The target is ribosome-associated protein: MSIGDDMIRLGQFLKLADVVEAGSAVKEVLASGTVRVNGEVETRRGRQLRPGDEVTLPGEQLRVG

The starting binder is a nanobody, numbered sequentially along its chain: QVQLVESGGGLVQAGGSLRLSCTASGRLPSGSFMAWFRQAPGKERDRVSAITAGGGITWYHDSVKGRFTISRDNAKNTVYLQMNSLKPEDTAVYYCAAFRFDDDDLSEIYLYWGQGTQVTVSS

Modelled complex:
Amino acid sequence: MSIGDDMIRLGQFLKLADVVEAGSAVKEVLASGTVRVNGEVETRRGRQLRPGDEVTLPGEQLRVG
Amino acid sequence: QVQLVESGGGLVQAGGSLRLSCTASGRLPSGSFMAWFRQAPGKERDRVSAITAGGGITWYHDSVKGRFTISRDNAKNTVYLQMNSLKPEDTAVYYCAAFRFDDDDLSEIYLYWGQGTQVTVSS
């Protein structure tokens, strides 16, 4: 177990980064299949992210951390 | 009951630097995020930066990205905002806040707010 096991859930991250306006938009964006975590499509807003993860959407590339 | 107390504000020339501190006077709920906001006269309070409970994940408003750095020392119950390359438009009252996300709709729930500290950047 590494020090700094600090995490944020995907839905929280999208809201924190202001890439979606409302929580209801998070569900729609994830369901569309356009969000990737480390290159893999992710549809679960509860997906845990850690520093160093990459989240991509059309027009956005976000580094966690 | 928790109080957040900001310090480090003041008057500084454009291009200068300030470091703000925000210390919690009690135990924050586990997992609390922290944020800095600012409010200029006649404007709404805007989020400037945010940081996760563990300090490893940060967010910055585009207007301060590259100039401001948020950090957190949990042993001291303190969050910091290092402000470099200050501009007159950074003039505002700066507030710290503790928050969490609602589990259902992901709204930000602000649990505690500080009283604010004035930052004035002269040209």

All structures and changes in binding described here are computational predictions rather than measurements.

## Design 1

The edits are G55Y in CDR2 and F99L and F101W in CDR3. In the starting baseline, Gly55 hydrogen-bonds through its backbone to target Asp6, Phe99 grazes target Leu16, and Phe101 rests against target Gln12 and Leu16.

Predicted affinity falls sharply, and the baseline stays. No reliable binding pose emerges, so there are no new contacts to show which edit is responsible.

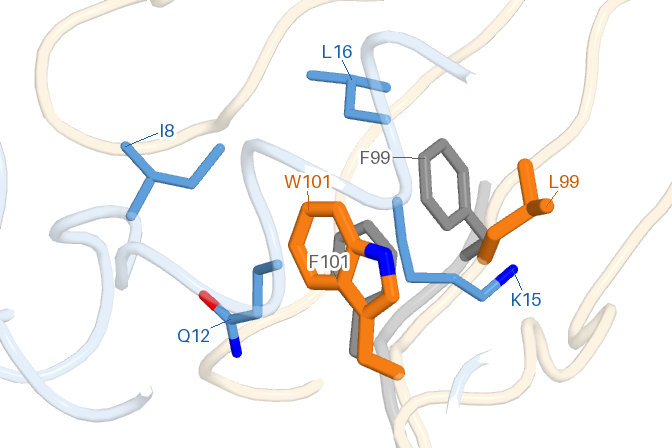
F101W and F99L near target Ile8, Gln12 and Leu16, with old side chains gray, new ones orange and target residues blue. In every panel, a dashed line is a polar contact in that particular model; the description keeps to bonds found in a majority of the models.

## Design 2

L106D replaces a CDR3 leucine lying against target Gly11, Lys15, Val26 and Arg45.

The edit is computed to be favorable and enters the baseline. Asp106 contacts target Gly11 and Gln12 and forms a salt bridge with Arg45, although binder Arg47 loses its bridge to target Asp18. A carboxylate probably suits this positively charged neighborhood better than a hydrocarbon does.

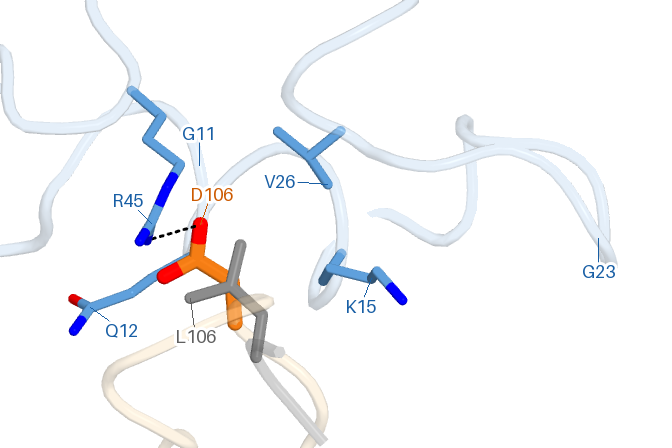
L106D among target Gly11, Gln12, Lys15 and Arg45.

## Design 3

This design combines G54R, D105Q and D106N. Gly54 shares a backbone hydrogen bond with target Asp5, Asp105 skims target Lys15, Val26 and Arg45, and Asp106 pairs with that arginine.

It is inferior by the score and is dropped. Arg54 gains a salt bridge to target Asp5 and Gln105 a backbone bond to target Ser24, but Asn106 offers target Arg45 only a hydrogen bond. Losing that charge pair may outweigh the gains.

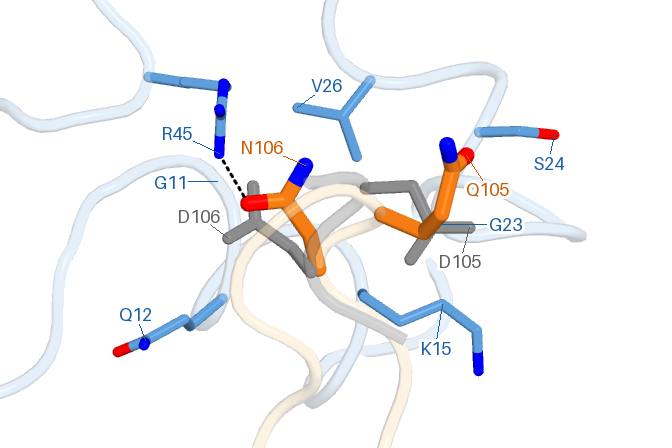
D106N and D105Q near target Gly11, Ser24, Val26 and Arg45.

## Design 4

F33W, T52N and S107D alter one residue in each CDR. Phe33 contacts target Ile8, Thr52 hydrogen-bonds to target Asp6, and Ser107 just reaches target Lys15.

Predicted affinity rises, and all three edits carry forward. Trp33 spans target Ile8 and Leu16, while Asn52 loses the hydrogen bond. Asp107 forms a salt bridge with target Lys15, as binder Glu108 now does, and also bonds to the backbone of target Gly23. Broader hydrophobic coverage and charge pairing could both contribute.

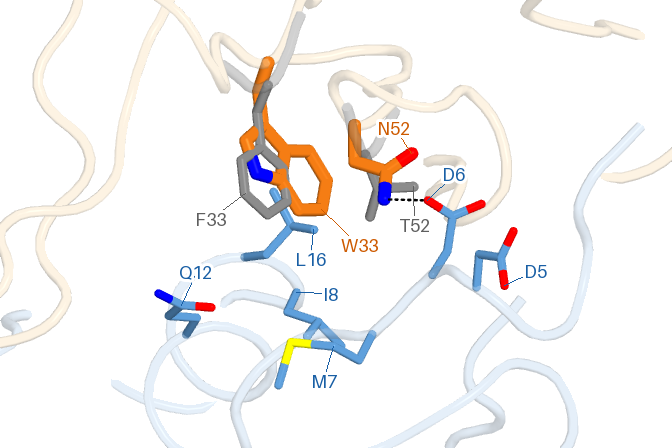
F33W and T52N beside target Asp6, Met7, Ile8 and Leu16.

## Design 5

Next come G55R, G56Y and D107E. Gly55 now has no stable target contact, Gly56 brushes target Asp6 and Pro51, and Asp107 engages target Lys15 and Gly23.

The design is expected to be a much weaker binder and is set aside. Glu107 preserves both interactions, Tyr56 meets target Asp6, and Arg55 finds no steady partner. Binder Glu108 loses its bridge to target Lys15. Replacing two adjacent glycines with bulky residues may strain CDR2.

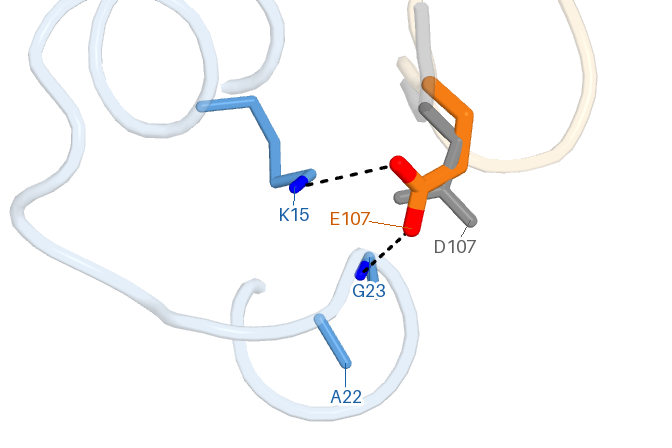
D107E beside target Lys15, Ala22 and Gly23.

## Design 6

D107N removes the charge from the aspartate that pairs with target Lys15 and bonds to the backbone of target Gly23.

Predicted affinity is essentially unchanged, so the baseline keeps Asp107. Asn107 retains the hydrogen bond without the salt bridge. That bridge appears to add little, perhaps because binder Glu108 also pairs with the lysine.

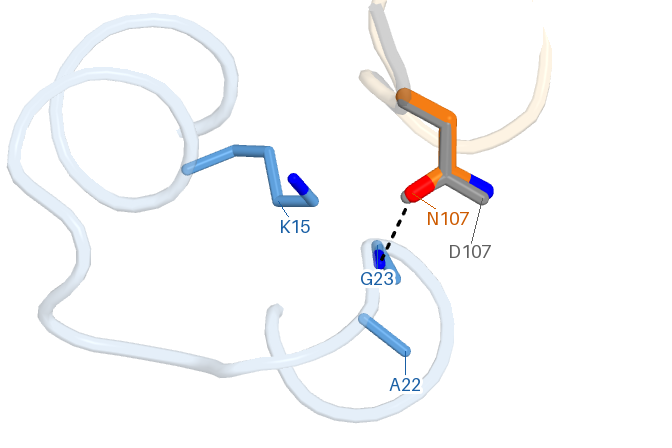
D107N with target Lys15, Ala22 and Gly23.

## Design 7

G55Y, on its own, puts an aromatic ring at a position with no consistent target contact.

The edit is computed to be strongly unfavorable, and Gly55 stays. Tyr55 leans on target Asp6, while binder Ile57 loses contact with target Asp6 and Pro51. Glycine likely permits a loop shape that seats Ile57, so a residue can matter without touching the target.

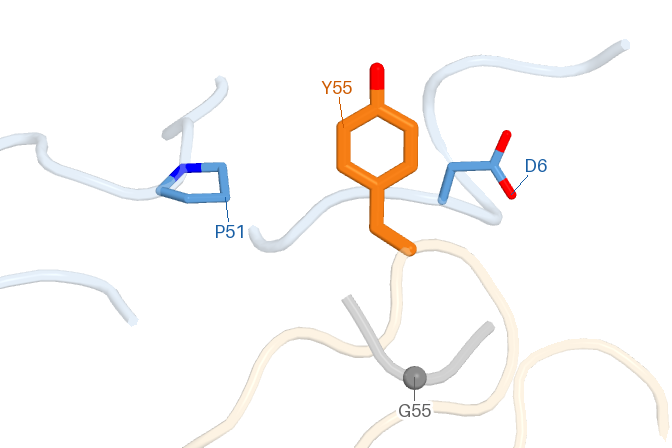
G55Y near target Asp6 and Pro51, with the old binder laid onto the new pose.

## Design 8

A50M lengthens a small CDR2 side chain that lightly touches target Leu16.

Predicted affinity falls steeply, and the edit is discarded. Met50 presses against that leucine, but binder Trp59 loses target Ala17 and binder Asp104 loses its backbone bond to target Arg45. The added bulk may wedge the surfaces out of alignment.

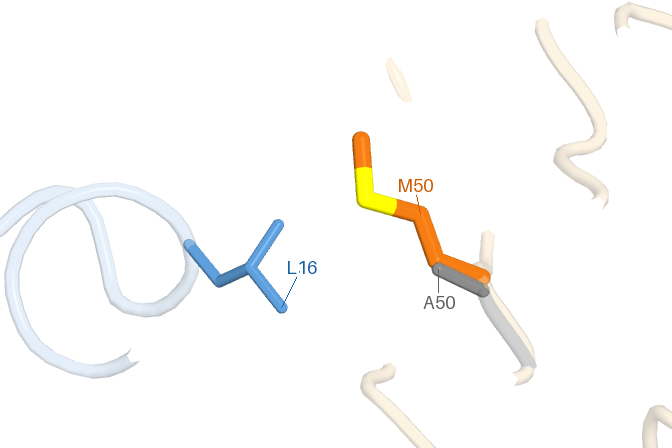
A50M next to target Leu16.

## Design 9

F101N and D103Q both lie in CDR3. Phe101 covers target Gln12 and Leu16, and the backbone of Asp103 bonds to target Arg45.

This is expected to be a weaker binder, so the baseline holds. Gln103 keeps the backbone bond, while Asn101 hydrogen-bonds to target Gln12 but leaves Leu16. Lost hydrophobic contact is a plausible cause, though the two edits are not tested separately.

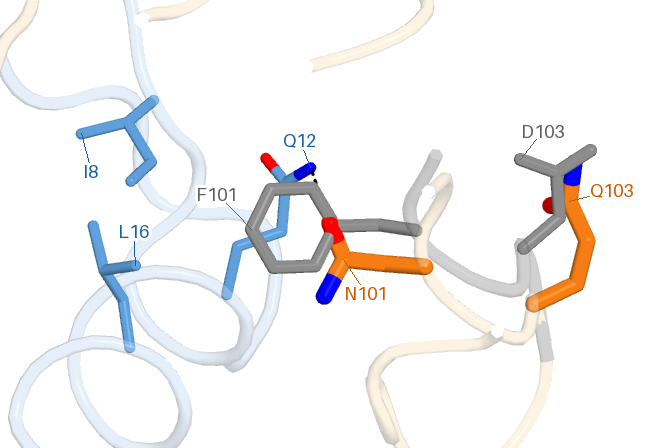
F101N and D103Q with target Ile8, Gln12 and Leu16.

## Design 10

D106H and D107L replace the aspartates that form salt bridges with target Arg45 and Lys15, respectively.

The design is far inferior by the score and is not kept. His106 only grazes target Lys15, Leu107 has no lasting contact, and binder Asp105 turns to target Arg9 and Gln12. Removing both charges seems to rearrange CDR3, with binder Phe101 slipping off target Leu16.

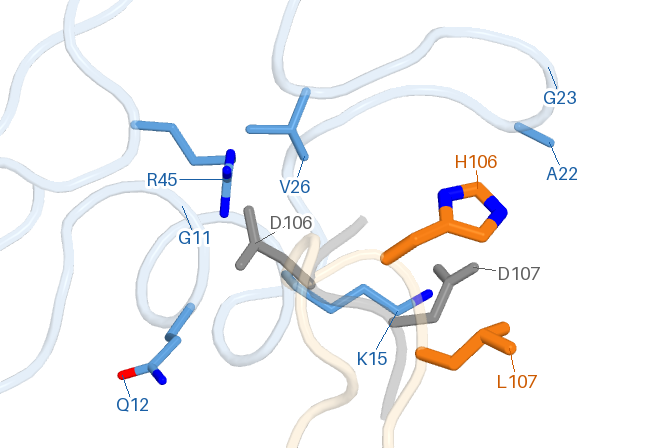
D106H and D107L near target Gln12, Lys15, Gly23 and Arg45.

## Design 11

G56N accompanies F101S. Gly56 sits at the edge of target Asp6 and Pro51, while Phe101 lies on target Gln12 and Leu16.

The pair is computed to be highly unfavorable, leaving the baseline in place. The binder cannot be placed with confidence. Loss of the aromatic ring would fit Design 9, but Asn56 may also contribute.

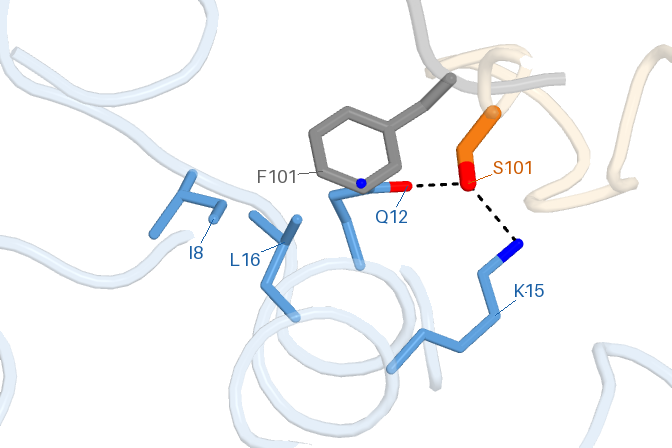
F101S near target Ile8, Gln12, Lys15 and Leu16.

## Design 12

Here G56S accompanies E108L. Gly56 makes only glancing contact with target Asp6 and Pro51, and Glu108 forms a salt bridge with target Lys15.

The design is superior by the score and becomes the baseline. Ser56 hydrogen-bonds to the backbone of target Asp5 and touches Asp6, while Leu108 lies against target Lys15 and Leu16. Either the new bond or the nonpolar contact could repay the salt bridges lost at binder positions 108 and 47.

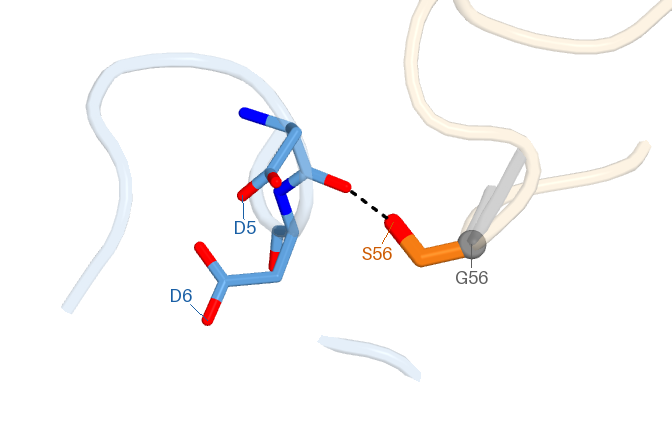
G56S beside target Asp5 and Asp6.

## Design 13

The edits are F101V, D105N and L108D. Phe101 and Leu108 share target Leu16 and also touch its neighbors Gln12 and Lys15, respectively. Asp105 makes only marginal contacts.

Predicted affinity falls by a wide margin, and none of the edits is retained. With no dependable pose, the cause is uncertain, but stripping hydrophobic cover from target Leu16 is a reasonable suspect.

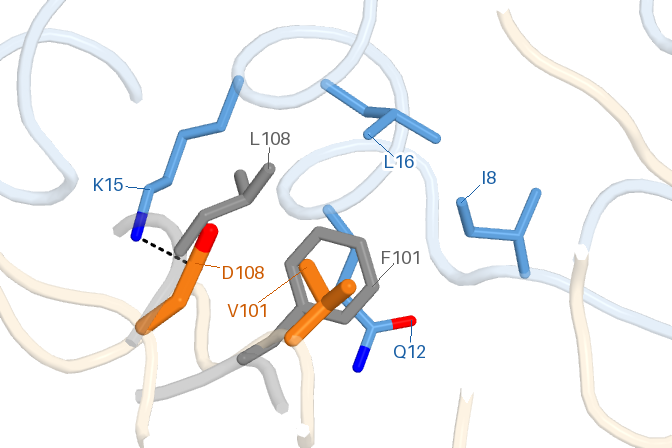
F101V and L108D around target Gln12, Lys15 and Leu16.

## Design 14

N52Y, G54L and I57T all alter CDR2. Asn52 bonds to the backbone of target Asp5, which Gly54 brushes, and Ile57 nestles among target Asp6, Met7, Ile8 and Pro51.

A much weaker binder is expected, so the baseline stands. Tyr52 touches target Asp5 without the bond, and Leu54 remains peripheral. Thr57 hydrogen-bonds to target Asp6 and keeps Ile8 but loses Met7 and Pro51. Polar bonds may be a poor substitute for filling this largely nonpolar patch.

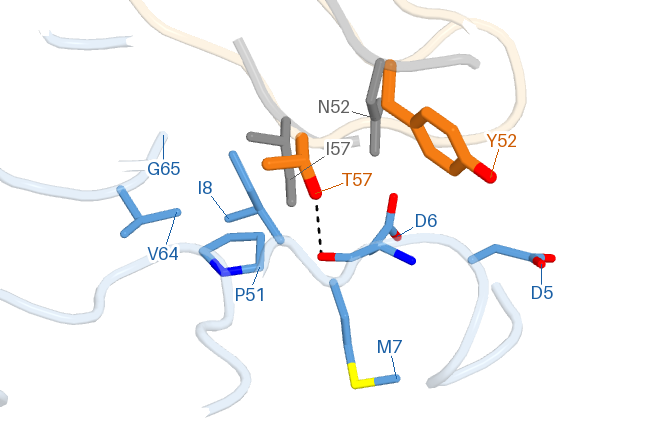
I57T and N52Y with target Asp5, Asp6, Met7, Ile8 and Pro51.

## Design 15

G54R, F99K and D104T change residues that only skim target Asp5, Leu16 and Arg45, respectively.

The combination is computed to be very unfavorable and is rejected. No trustworthy pose is available to explain why. One possibility is that Phe99 supports the CDR3 fold in a way a charged lysine cannot.

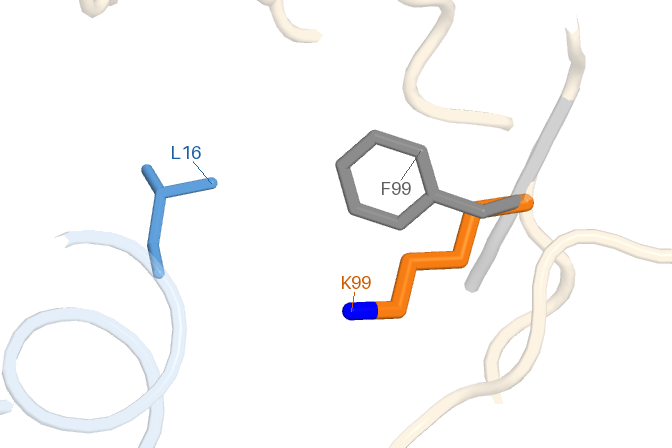
F99K near target Leu16, with the variant laid onto the earlier design's pose.

## Design 16

D107T puts a neutral side chain in place of the aspartate paired with target Lys15.

The design is about level with the baseline by the score, and Asp107 remains. Thr107 scarcely reaches the lysine. Since position 108 is now leucine, the salt bridge seems dispensable even without a neighboring glutamate to compensate.

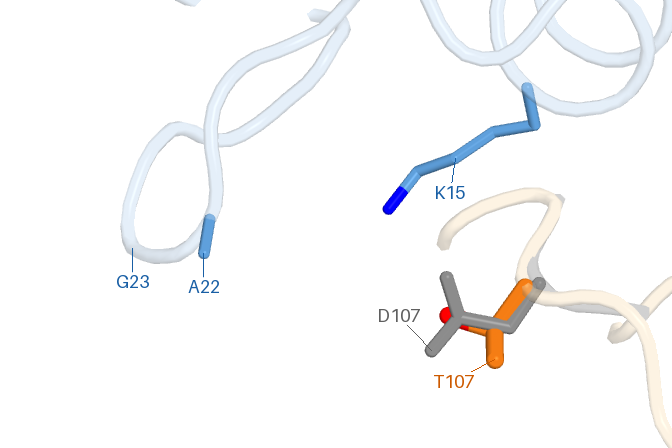
D107T beside target Lys15, Ala22 and Gly23.

## Design 17

This design combines S56K, D105G and D106S. Ser56 bonds to the backbone of target Asp5, Asp105 is loosely engaged, and Asp106 pairs with target Arg45.

Predicted affinity falls, and the baseline is unchanged. Lys56 touches target Asp5 and Asp6 without the hydrogen bond, and Gly105 stays marginal. Ser106 bonds to the backbone of target Gly11 and Gln12 but gives up Arg45. As in Design 3, the missing charge pair is a likely contributor.

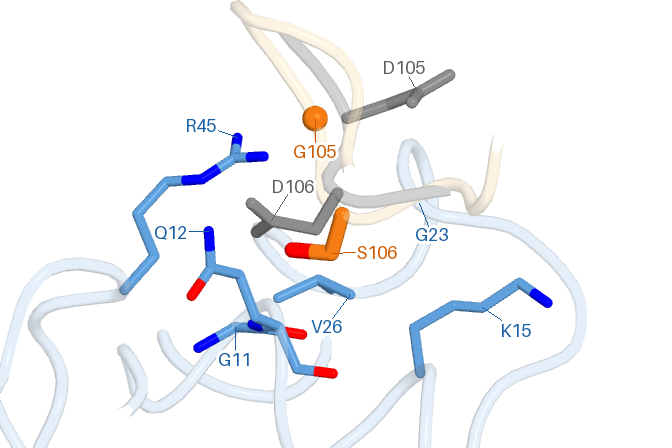
D106S and D105G near target Gly11, Gln12 and Arg45.

## The resulting binder

Design 12 is the best overall, with predicted affinity far above the start. It carries F33W, T52N, G56S, L106D, S107D and E108L: QVQLVESGGGLVQAGGSLRLSCTASGRLPSGSWMAWFRQAPGKERDRVSAINAGGSITWYHDSVKGRFTISRDNAKNTVYLQMNSLKPEDTAVYYCAAFRFDDDDDDLIYLYWGQGTQVTVSS

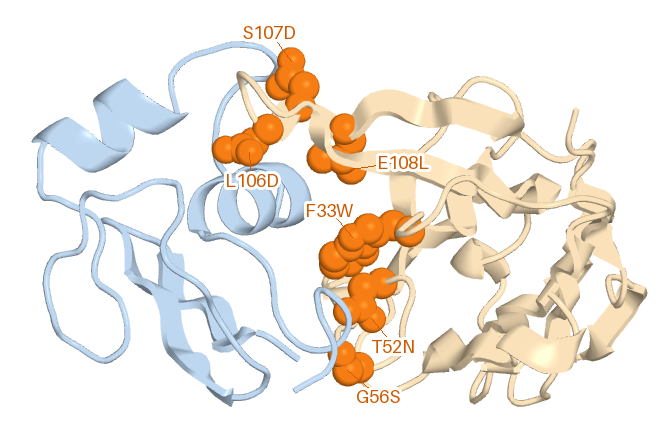
The final complex, with the target pale blue, the binder pale orange and side chains that differ from the start as orange spheres.

## What this target wants

The predictions favor hydrophobic cover over target Ile8 and Leu16, supplied by binder Trp33, Trp59, Phe101 and Leu108, with Ile57 extending it to target Met7 and Pro51. They also favor aspartate at binder position 106, facing target Arg45, the only gain traced to a single edit. Compact polar residues at binder positions 52 and 56 bond to the backbone of target Asp5, although both arrive alongside other edits. Position 107 accepts aspartate, asparagine or threonine about equally.

The same predictions argue against added bulk at binder Ala50 and Gly55, even when it creates a contact. With less certainty, because the edits come in groups, they discourage replacing Phe99 or Phe101, making Ile57 polar, and removing the negative charge at position 106.